Mutating a nanobody against a DUF1450 protein

The target is a DUF1450 domain-containing protein from Alicyclobacillus, or possibly one domain of it: MNVDLEWCVKNAPTGVREAIERVRAERPGVTVRKYACVEQCGLCARGPFALVGGAVVAAERPECLAQRLLAAIDEATGGIGHSRLPST

The starting binder is a nanobody (VHH): EVQLVESGGRLVRTGGSLRLSCAASGFTSSDIAIGWFRQAPGKEREVVAAILWNIGYAWHADFVKGRFTISRDNAKNTVYLQMNSLKPEDTAVYYCAAAGLYIRRDPKYYDYWGQGTQVTVSS

In silico complex, binder last:
């Protein structure tokens, strides 16, 4: 498993660490990296977020973020296509 | 069907400012990402900034750091790219694109694309 999960220390007040800990527990093969981070200057951080294989995954609450992170990890490691944008 | 229409590209002088607009319609889910990409002659299309529609979460590439700002206006179904301190290197066709769920940096993940709008920065 070669997927990186990346998160920013400055995002910690949103509760993102809870989501990261859930992902570590449920996907122990994932490499987790922590930024000290000002690399996202101009990013409007309104809630918890992390990166999975370079994709920005965000949610309003940490438990929602955890679910989205798990899904994104499975998509990246399974080779299954990404979520398709719905058509009207 | 999702439709994306860019506007606002024009000739501006180095150091100038410009705001691009992307009118988005036809999506049935707010769980989408809208991104701005650019392509200069002889170069590959590259991500500039992206925003998650439903929560307003914005991301910007490092090379536009502090100069460009992506934003959205839910009432108008429009995403903006405010471009300040423009440089000749910013000359490109700028595209608006849409993808499901996540902000993606790779253009292959974007299912819908606008026609593009030309930005030219003169020295």

The site on the target includes strand residues such as Phe49 and Ala55 to Ala58, and helical residues such as Leu43, Arg46, Arg68, Ala72 and Glu75. Loops supply Glu39, Gln40 and a tail running from His82 to Thr88. Numbering is sequential along each chain and follows no antibody scheme.

All structures and effects described here are a structural model's predictions, plausible but not verified by measurement. Each candidate is made from, and compared with, the best design so far, called the incumbent.

1. Problem: What does I103L do in the binder's CDR3? Solution: Predicted affinity falls. Leucine keeps the size and hydrophobicity of Ile103 but branches farther from the backbone. Neither design can be placed reliably on the target, so no contact explains the loss. The starting design remains the incumbent.

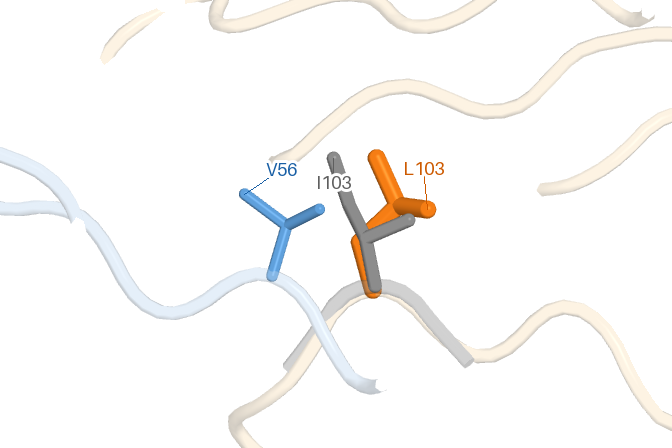
I103L is shown near target Val56, with the old side chain gray, the new one orange and the target blue. Here and below, any dashes link polar atoms that lie close in one sampled model; the description keeps to bonds found in a majority of the models.

2. Problem: How does I55K, in CDR2, affect the design? Solution: It is predicted to impair binding. A compact hydrocarbon gives way to a long, positively charged side chain, which is generally costly to bury. With both poses uncertain, that is only a possible cause. Binder Ile55 stays.

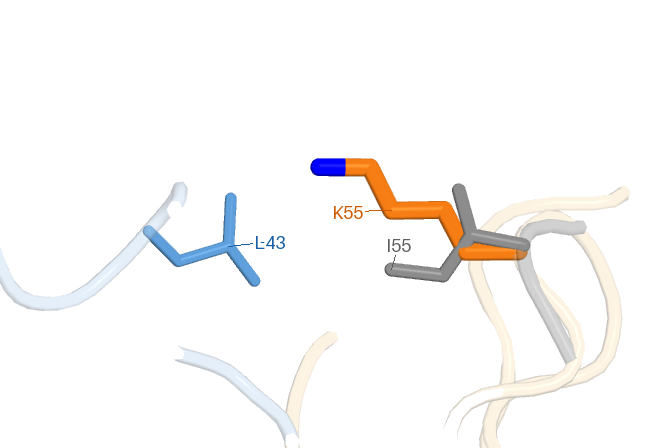
I55K appears with target Leu43, the old binder laid onto the new pose.

3. Problem: What follows from A58V in the binder's CDR2? Solution: Predicted affinity is about the same. Valine adds bulk close to the backbone, but the nanobody still lacks a dependable pose, and the mutation is not kept.

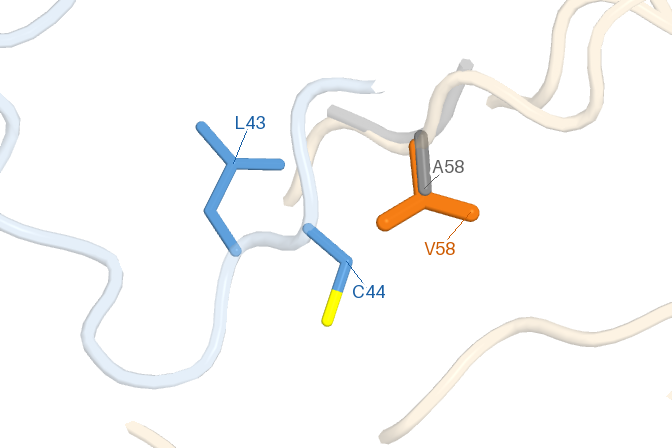
A58V is drawn with target Leu43 and Cys44.

4. Problem: What happens when CDR3 receives Y102A? Solution: The mutation is computed to be unfavorable. It strips the aromatic ring and hydroxyl from binder Tyr102, though the placement before and after is too doubtful to say what they might touch. Tyrosine stays.

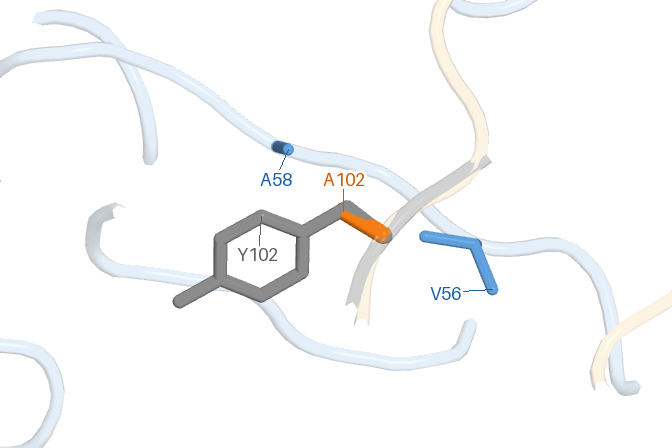
Y102A is shown with target Val56 and Ala58, the old binder superimposed on the new pose.

5. Problem: How do L52V and I55Y in CDR2 fare together with A98L in CDR3? Solution: Predicted affinity falls. One side chain shrinks while two grow, and the pose remains unresolved. The loss cannot be assigned to any one mutation, and all three are dropped.

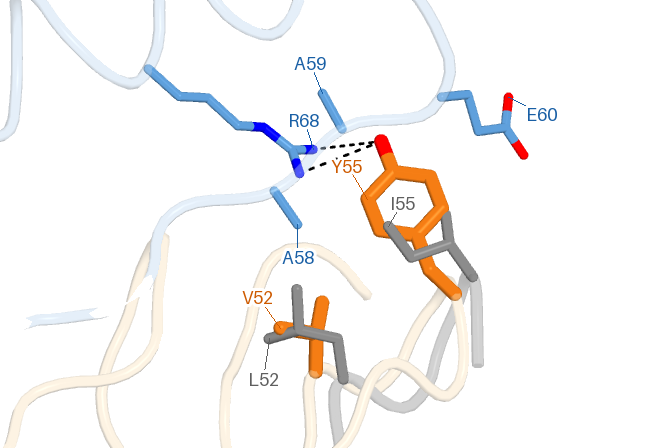
I55Y and L52V appear with target Ala58, Ala59, Glu60 and Arg68.

6. Problem: What is the effect of D111Q, near the end of CDR3? Solution: It is predicted to improve binding. A credible pose emerges, in which binder Gln111 lies against Arg84 and Leu85 of the target's tail and hydrogen-bonds to the Leu85 backbone. Glutamine is longer than aspartate, uncharged and able to donate hydrogen bonds, any of which may suit this stretch. This candidate becomes the incumbent.

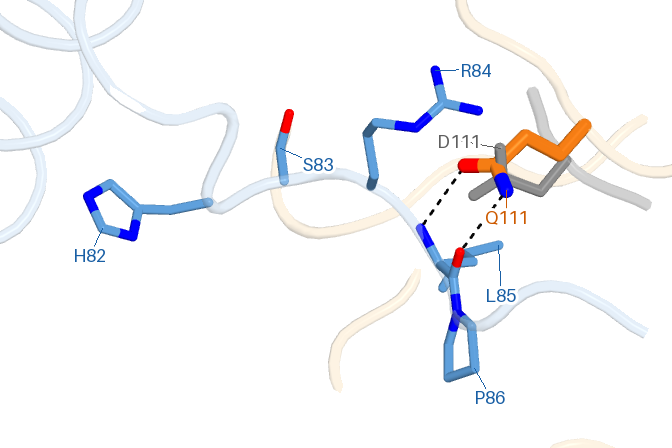
D111Q is shown beside the target segment from His82 to Pro86.

7. Problem: How does the design respond to Y102I in CDR3? Solution: Predicted affinity falls sharply. In the incumbent, binder Tyr102 rests against target Val57, Ala72 and Ser83, spanning strand, helix and tail. With isoleucine there is no longer a reliable pose, perhaps because a short, branched side chain cannot cover that span. The mutation is discarded.

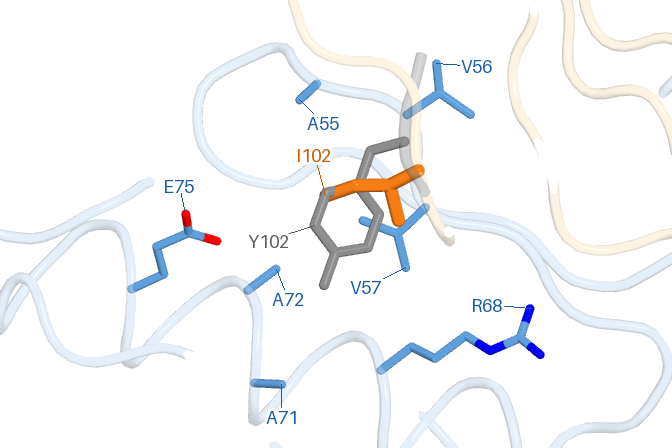
Y102I is drawn with target residues including Val57, Ala72 and Glu75.

8. Problem: What does A99V do in CDR3? Solution: It is computed to be strongly unfavorable. Binder Ala99 only grazes target Leu85, yet with valine the nanobody loses its defined placement. The added bulk may disturb the loop in this sequence, but so light a contact does not explain so large a loss. The incumbent stands.

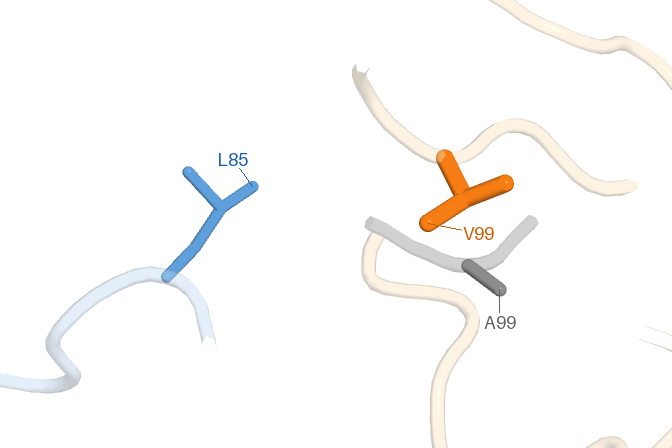
A99V appears next to target Leu85.

9. Problem: What comes of combining A58P in CDR2 with L101A and R105K in CDR3? Solution: Predicted affinity rises. Binder Pro58 brushes target Leu43 and Arg46, where alanine has no lasting contact. Binder Ala101 keeps leucine's contact with target His82, gives up Ser83 and hydrogen-bonds through its backbone to target Arg68. Binder Lys105 forms a salt bridge with target Glu39, replacing arginine's faint contacts with target Leu51 and Gly54. Elsewhere, binder Tyr102 gains a hydrogen bond to target Glu75, while binder Arg104 loses one to target Ser83. The gain belongs to the set, and all three mutations carry forward.

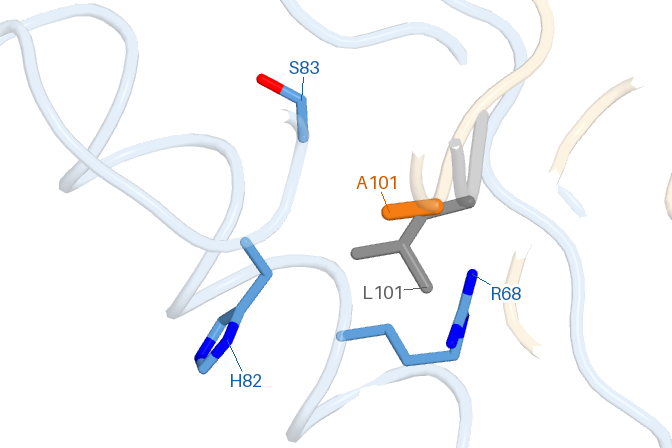
L101A is shown with target Arg68, His82 and Ser83.

10. Problem: How does Y102V compare with the new incumbent? Solution: It is predicted to impair binding severely. Binder Tyr102 contacts target Val57, Ala72, Glu75 and Ser83, with hydrogen bonds to Glu75 and the Ala72 backbone. Valine has neither the reach nor the hydroxyl for this, which probably explains why the pose becomes uncertain. Tyrosine is retained.

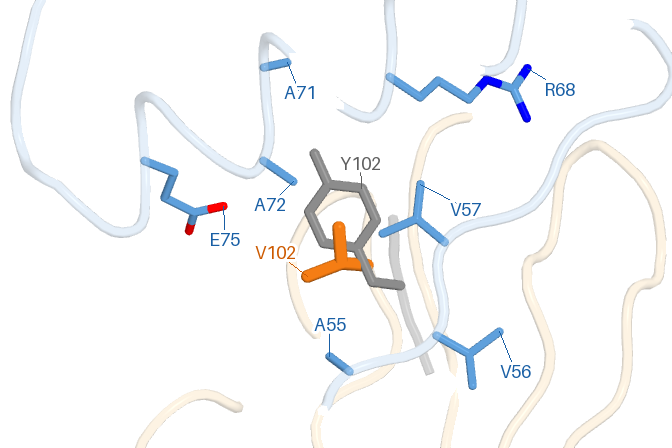
Y102V appears with target residues including Val57, Ala72 and Glu75.

11. Problem: What happens with T28I in CDR1 plus P58N and W59S in CDR2? Solution: Predicted affinity falls steeply. In the incumbent, binder Thr28 skims target Pro86 and Thr88, binder Pro58 skims target Leu43 and Arg46, and binder Trp59 leans on target Gln40. The candidate has no trustworthy pose. Losing tryptophan's broad ring or proline's rigidity could matter, but the effects are not separated. None of the mutations is kept.

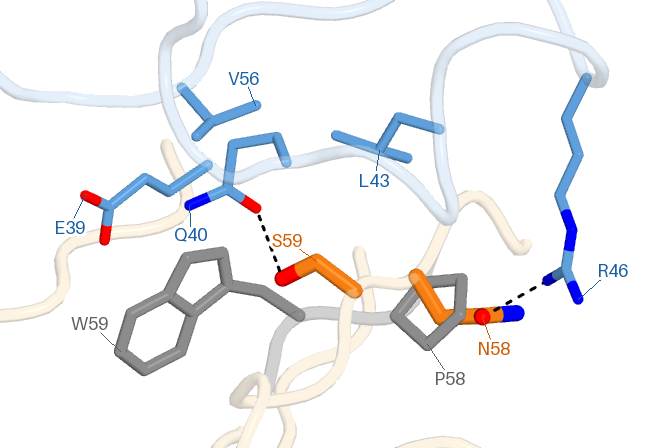
W59S and P58N are drawn with target Glu39, Gln40, Leu43, Arg46 and Val56.

12. Problem: What if A101L returns leucine to this CDR3 position? Solution: The change is computed to be roughly neutral. Binder Leu101 touches target His82 and Ser83 but lacks the backbone bond to target Arg68. Binder Tyr57 gains contact with target Gly47, binder Arg104 regains its bond to Ser83, and binder Tyr102 loses its bond to target Glu75. These trades may cancel, suggesting that L101A alone does not account for candidate 9. The incumbent keeps Ala101.

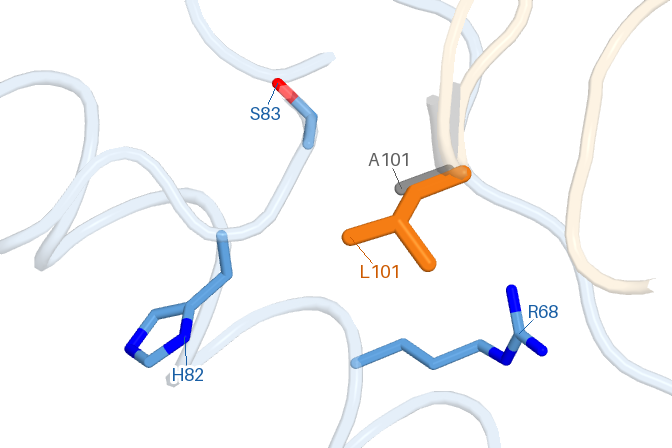
A101L is shown beside target Arg68, His82 and Ser83.

13. Problem: How does the aromatic exchange W59Y fare in CDR2? Solution: It is computed to be unfavorable. Both rings lie against target Gln40, though the smaller tyrosine may cover it less well. The bond from binder Tyr102 to target Glu75 also disappears, but candidate 12 loses that without a net cost. Binder Trp59 stays.

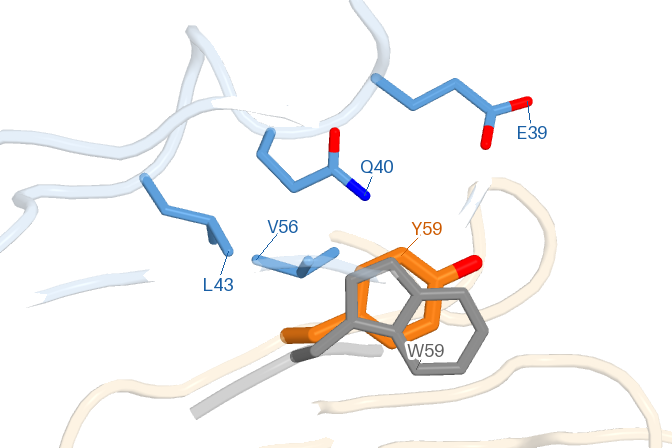
W59Y appears with target Glu39, Gln40, Leu43 and Val56.

14. Problem: What is the result of T28L in CDR1? Solution: Predicted affinity hardly moves. Where threonine makes only glancing contact, binder Leu28 settles against target Pro86, Ser87 and Thr88. The backbone of binder Glu1 also bonds to Thr88, while binder Tyr102 loses its bond to target Glu75. Chain ends are often mobile, so extra contact there may be worth little. The incumbent is unchanged.

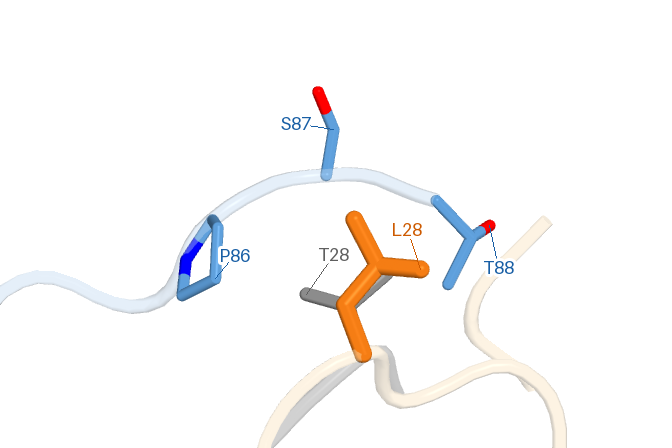
T28L is drawn with target Pro86, Ser87 and Thr88.

15. Problem: What does Y102L do in CDR3? Solution: Predicted affinity falls a long way. The nanobody can no longer be placed with confidence once binder Tyr102, with its packing and its hydrogen bonds to target Ala72 and Glu75, is gone. Alanine, isoleucine, valine and leucine all trail tyrosine, suggesting that hydrophobicity alone is insufficient, although none separates the ring's role from the hydroxyl's. Leucine is rejected.

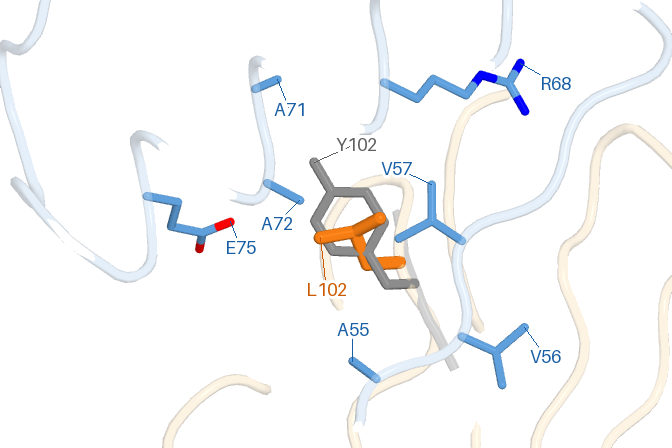
Y102L is shown with target residues including Val57, Ala72 and Glu75.

16. Problem: How does Y57F, which removes a hydroxyl in CDR2, affect the design? Solution: It is predicted to improve binding. Binder Phe57 preserves tyrosine's contacts with target Arg46, Phe49 and Ala58 and adds target Leu43. This largely nonpolar patch plausibly prefers a ring with no polar group to bury. The gain comes despite loss of the bond between binder Tyr102 and target Glu75, and the candidate becomes the incumbent.

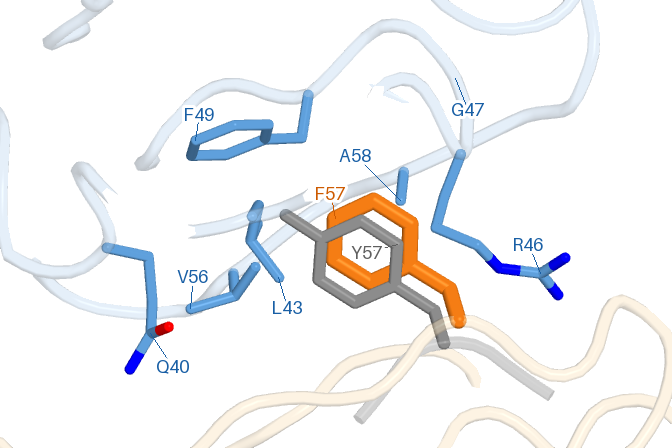
Y57F appears with target residues including Leu43, Arg46, Phe49 and Ala58.

17. Problem: What does A99V do in the present incumbent's CDR3? Solution: It is computed to be favorable. Binder Ala99 lightly touches target Ser83 and Leu85, whereas Val99 sits firmly against Ser83. The same mutation is strongly unfavorable in candidate 8, so the intervening changes may have altered how the loop accommodates valine. Which of them matters is unknown. Val99 carries forward.

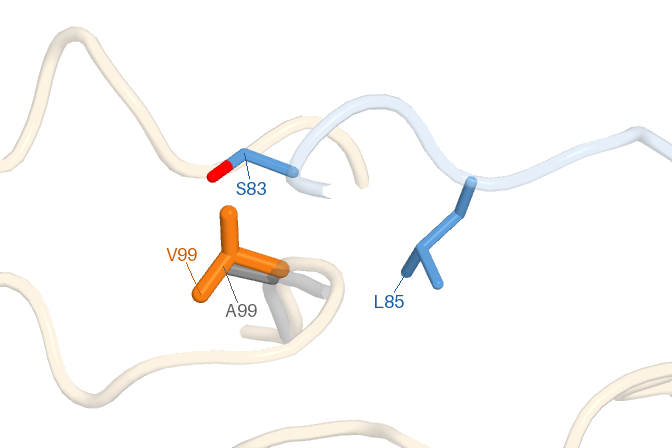
A99V is drawn with target Ser83 and Leu85.

18. Problem: What follows from G100E in CDR3? Solution: It is predicted to impair binding greatly. The backbone of binder Gly100 hydrogen-bonds to target Ser83, including its backbone, whereas Glu100 makes no stable contact. The pose shifts, and binder Ile32, Phe57 and Val99 lose their packing against target Leu85, Arg46 and Ser83, respectively. Glycine probably allows a close approach or backbone shape that glutamate cannot. The incumbent stands.

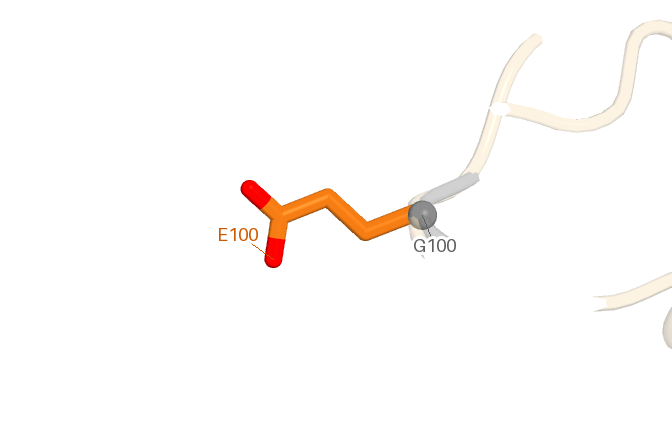
G100E is shown with the old binder laid onto the new pose and no target residue near enough to draw.

The best design is candidate 17, carrying Y57F, A58P, A99V, L101A, R105K and D111Q: EVQLVESGGRLVRTGGSLRLSCAASGFTSSDIAIGWFRQAPGKEREVVAAILWNIGFPWHADFVKGRFTISRDNAKNTVYLQMNSLKPEDTAVYYCAAVGAYIRKDPKYYQYWGQGTQVTVSS

Its predicted binding is far better than that of the starting design, and its interface is modelled with moderate confidence.

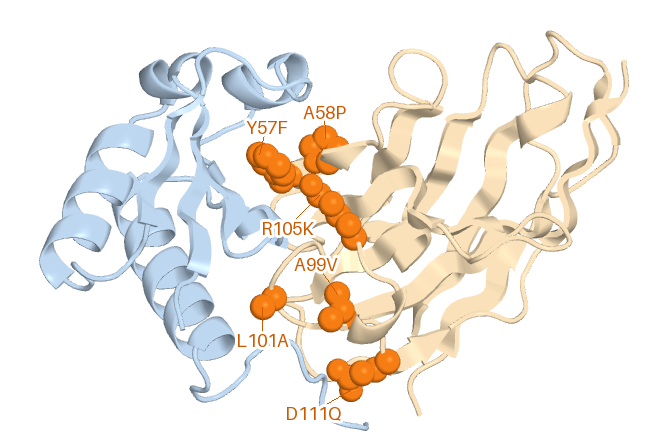
The whole final complex shows the target in pale blue, the binder in pale orange and the side chains that differ from the start as orange spheres.

Against this target, the predictions favor a CDR3 that engages tail, strand and helix together. Along the target's tail, they favor binder Gly100 for backbone bonding to Ser83 and the neutral amide of binder Gln111 against Arg84 and Leu85. Binder position 101 accepts alanine or leucine, while valine at 99 helps only in the later sequence. Binder Tyr102 links target Val57 and Ala72, and its bond to target Glu75 appears dispensable. Beside it, binder Ile103 pairs backbone to backbone with target Val56. Salt bridges from binder Arg104 to target Glu75 and from binder Asp31 to target Arg68 are modelled but untested by mutation, and the bridge from binder Lys105 does not persist in the final interface.

In CDR2, the predictions favor nonpolar and aromatic side chains: binder Phe57 on the patch around target Leu43 and Phe49, binder Trp59 on target Gln40, and binder Ile55 by target Ala58. They give no net reward for extra packing at the tip of the target's tail. In the binder, they argue against lysine at 55, a smaller ring at 59 and leucine at 103, and most strongly against glutamate at 100 or an aliphatic replacement for Tyr102.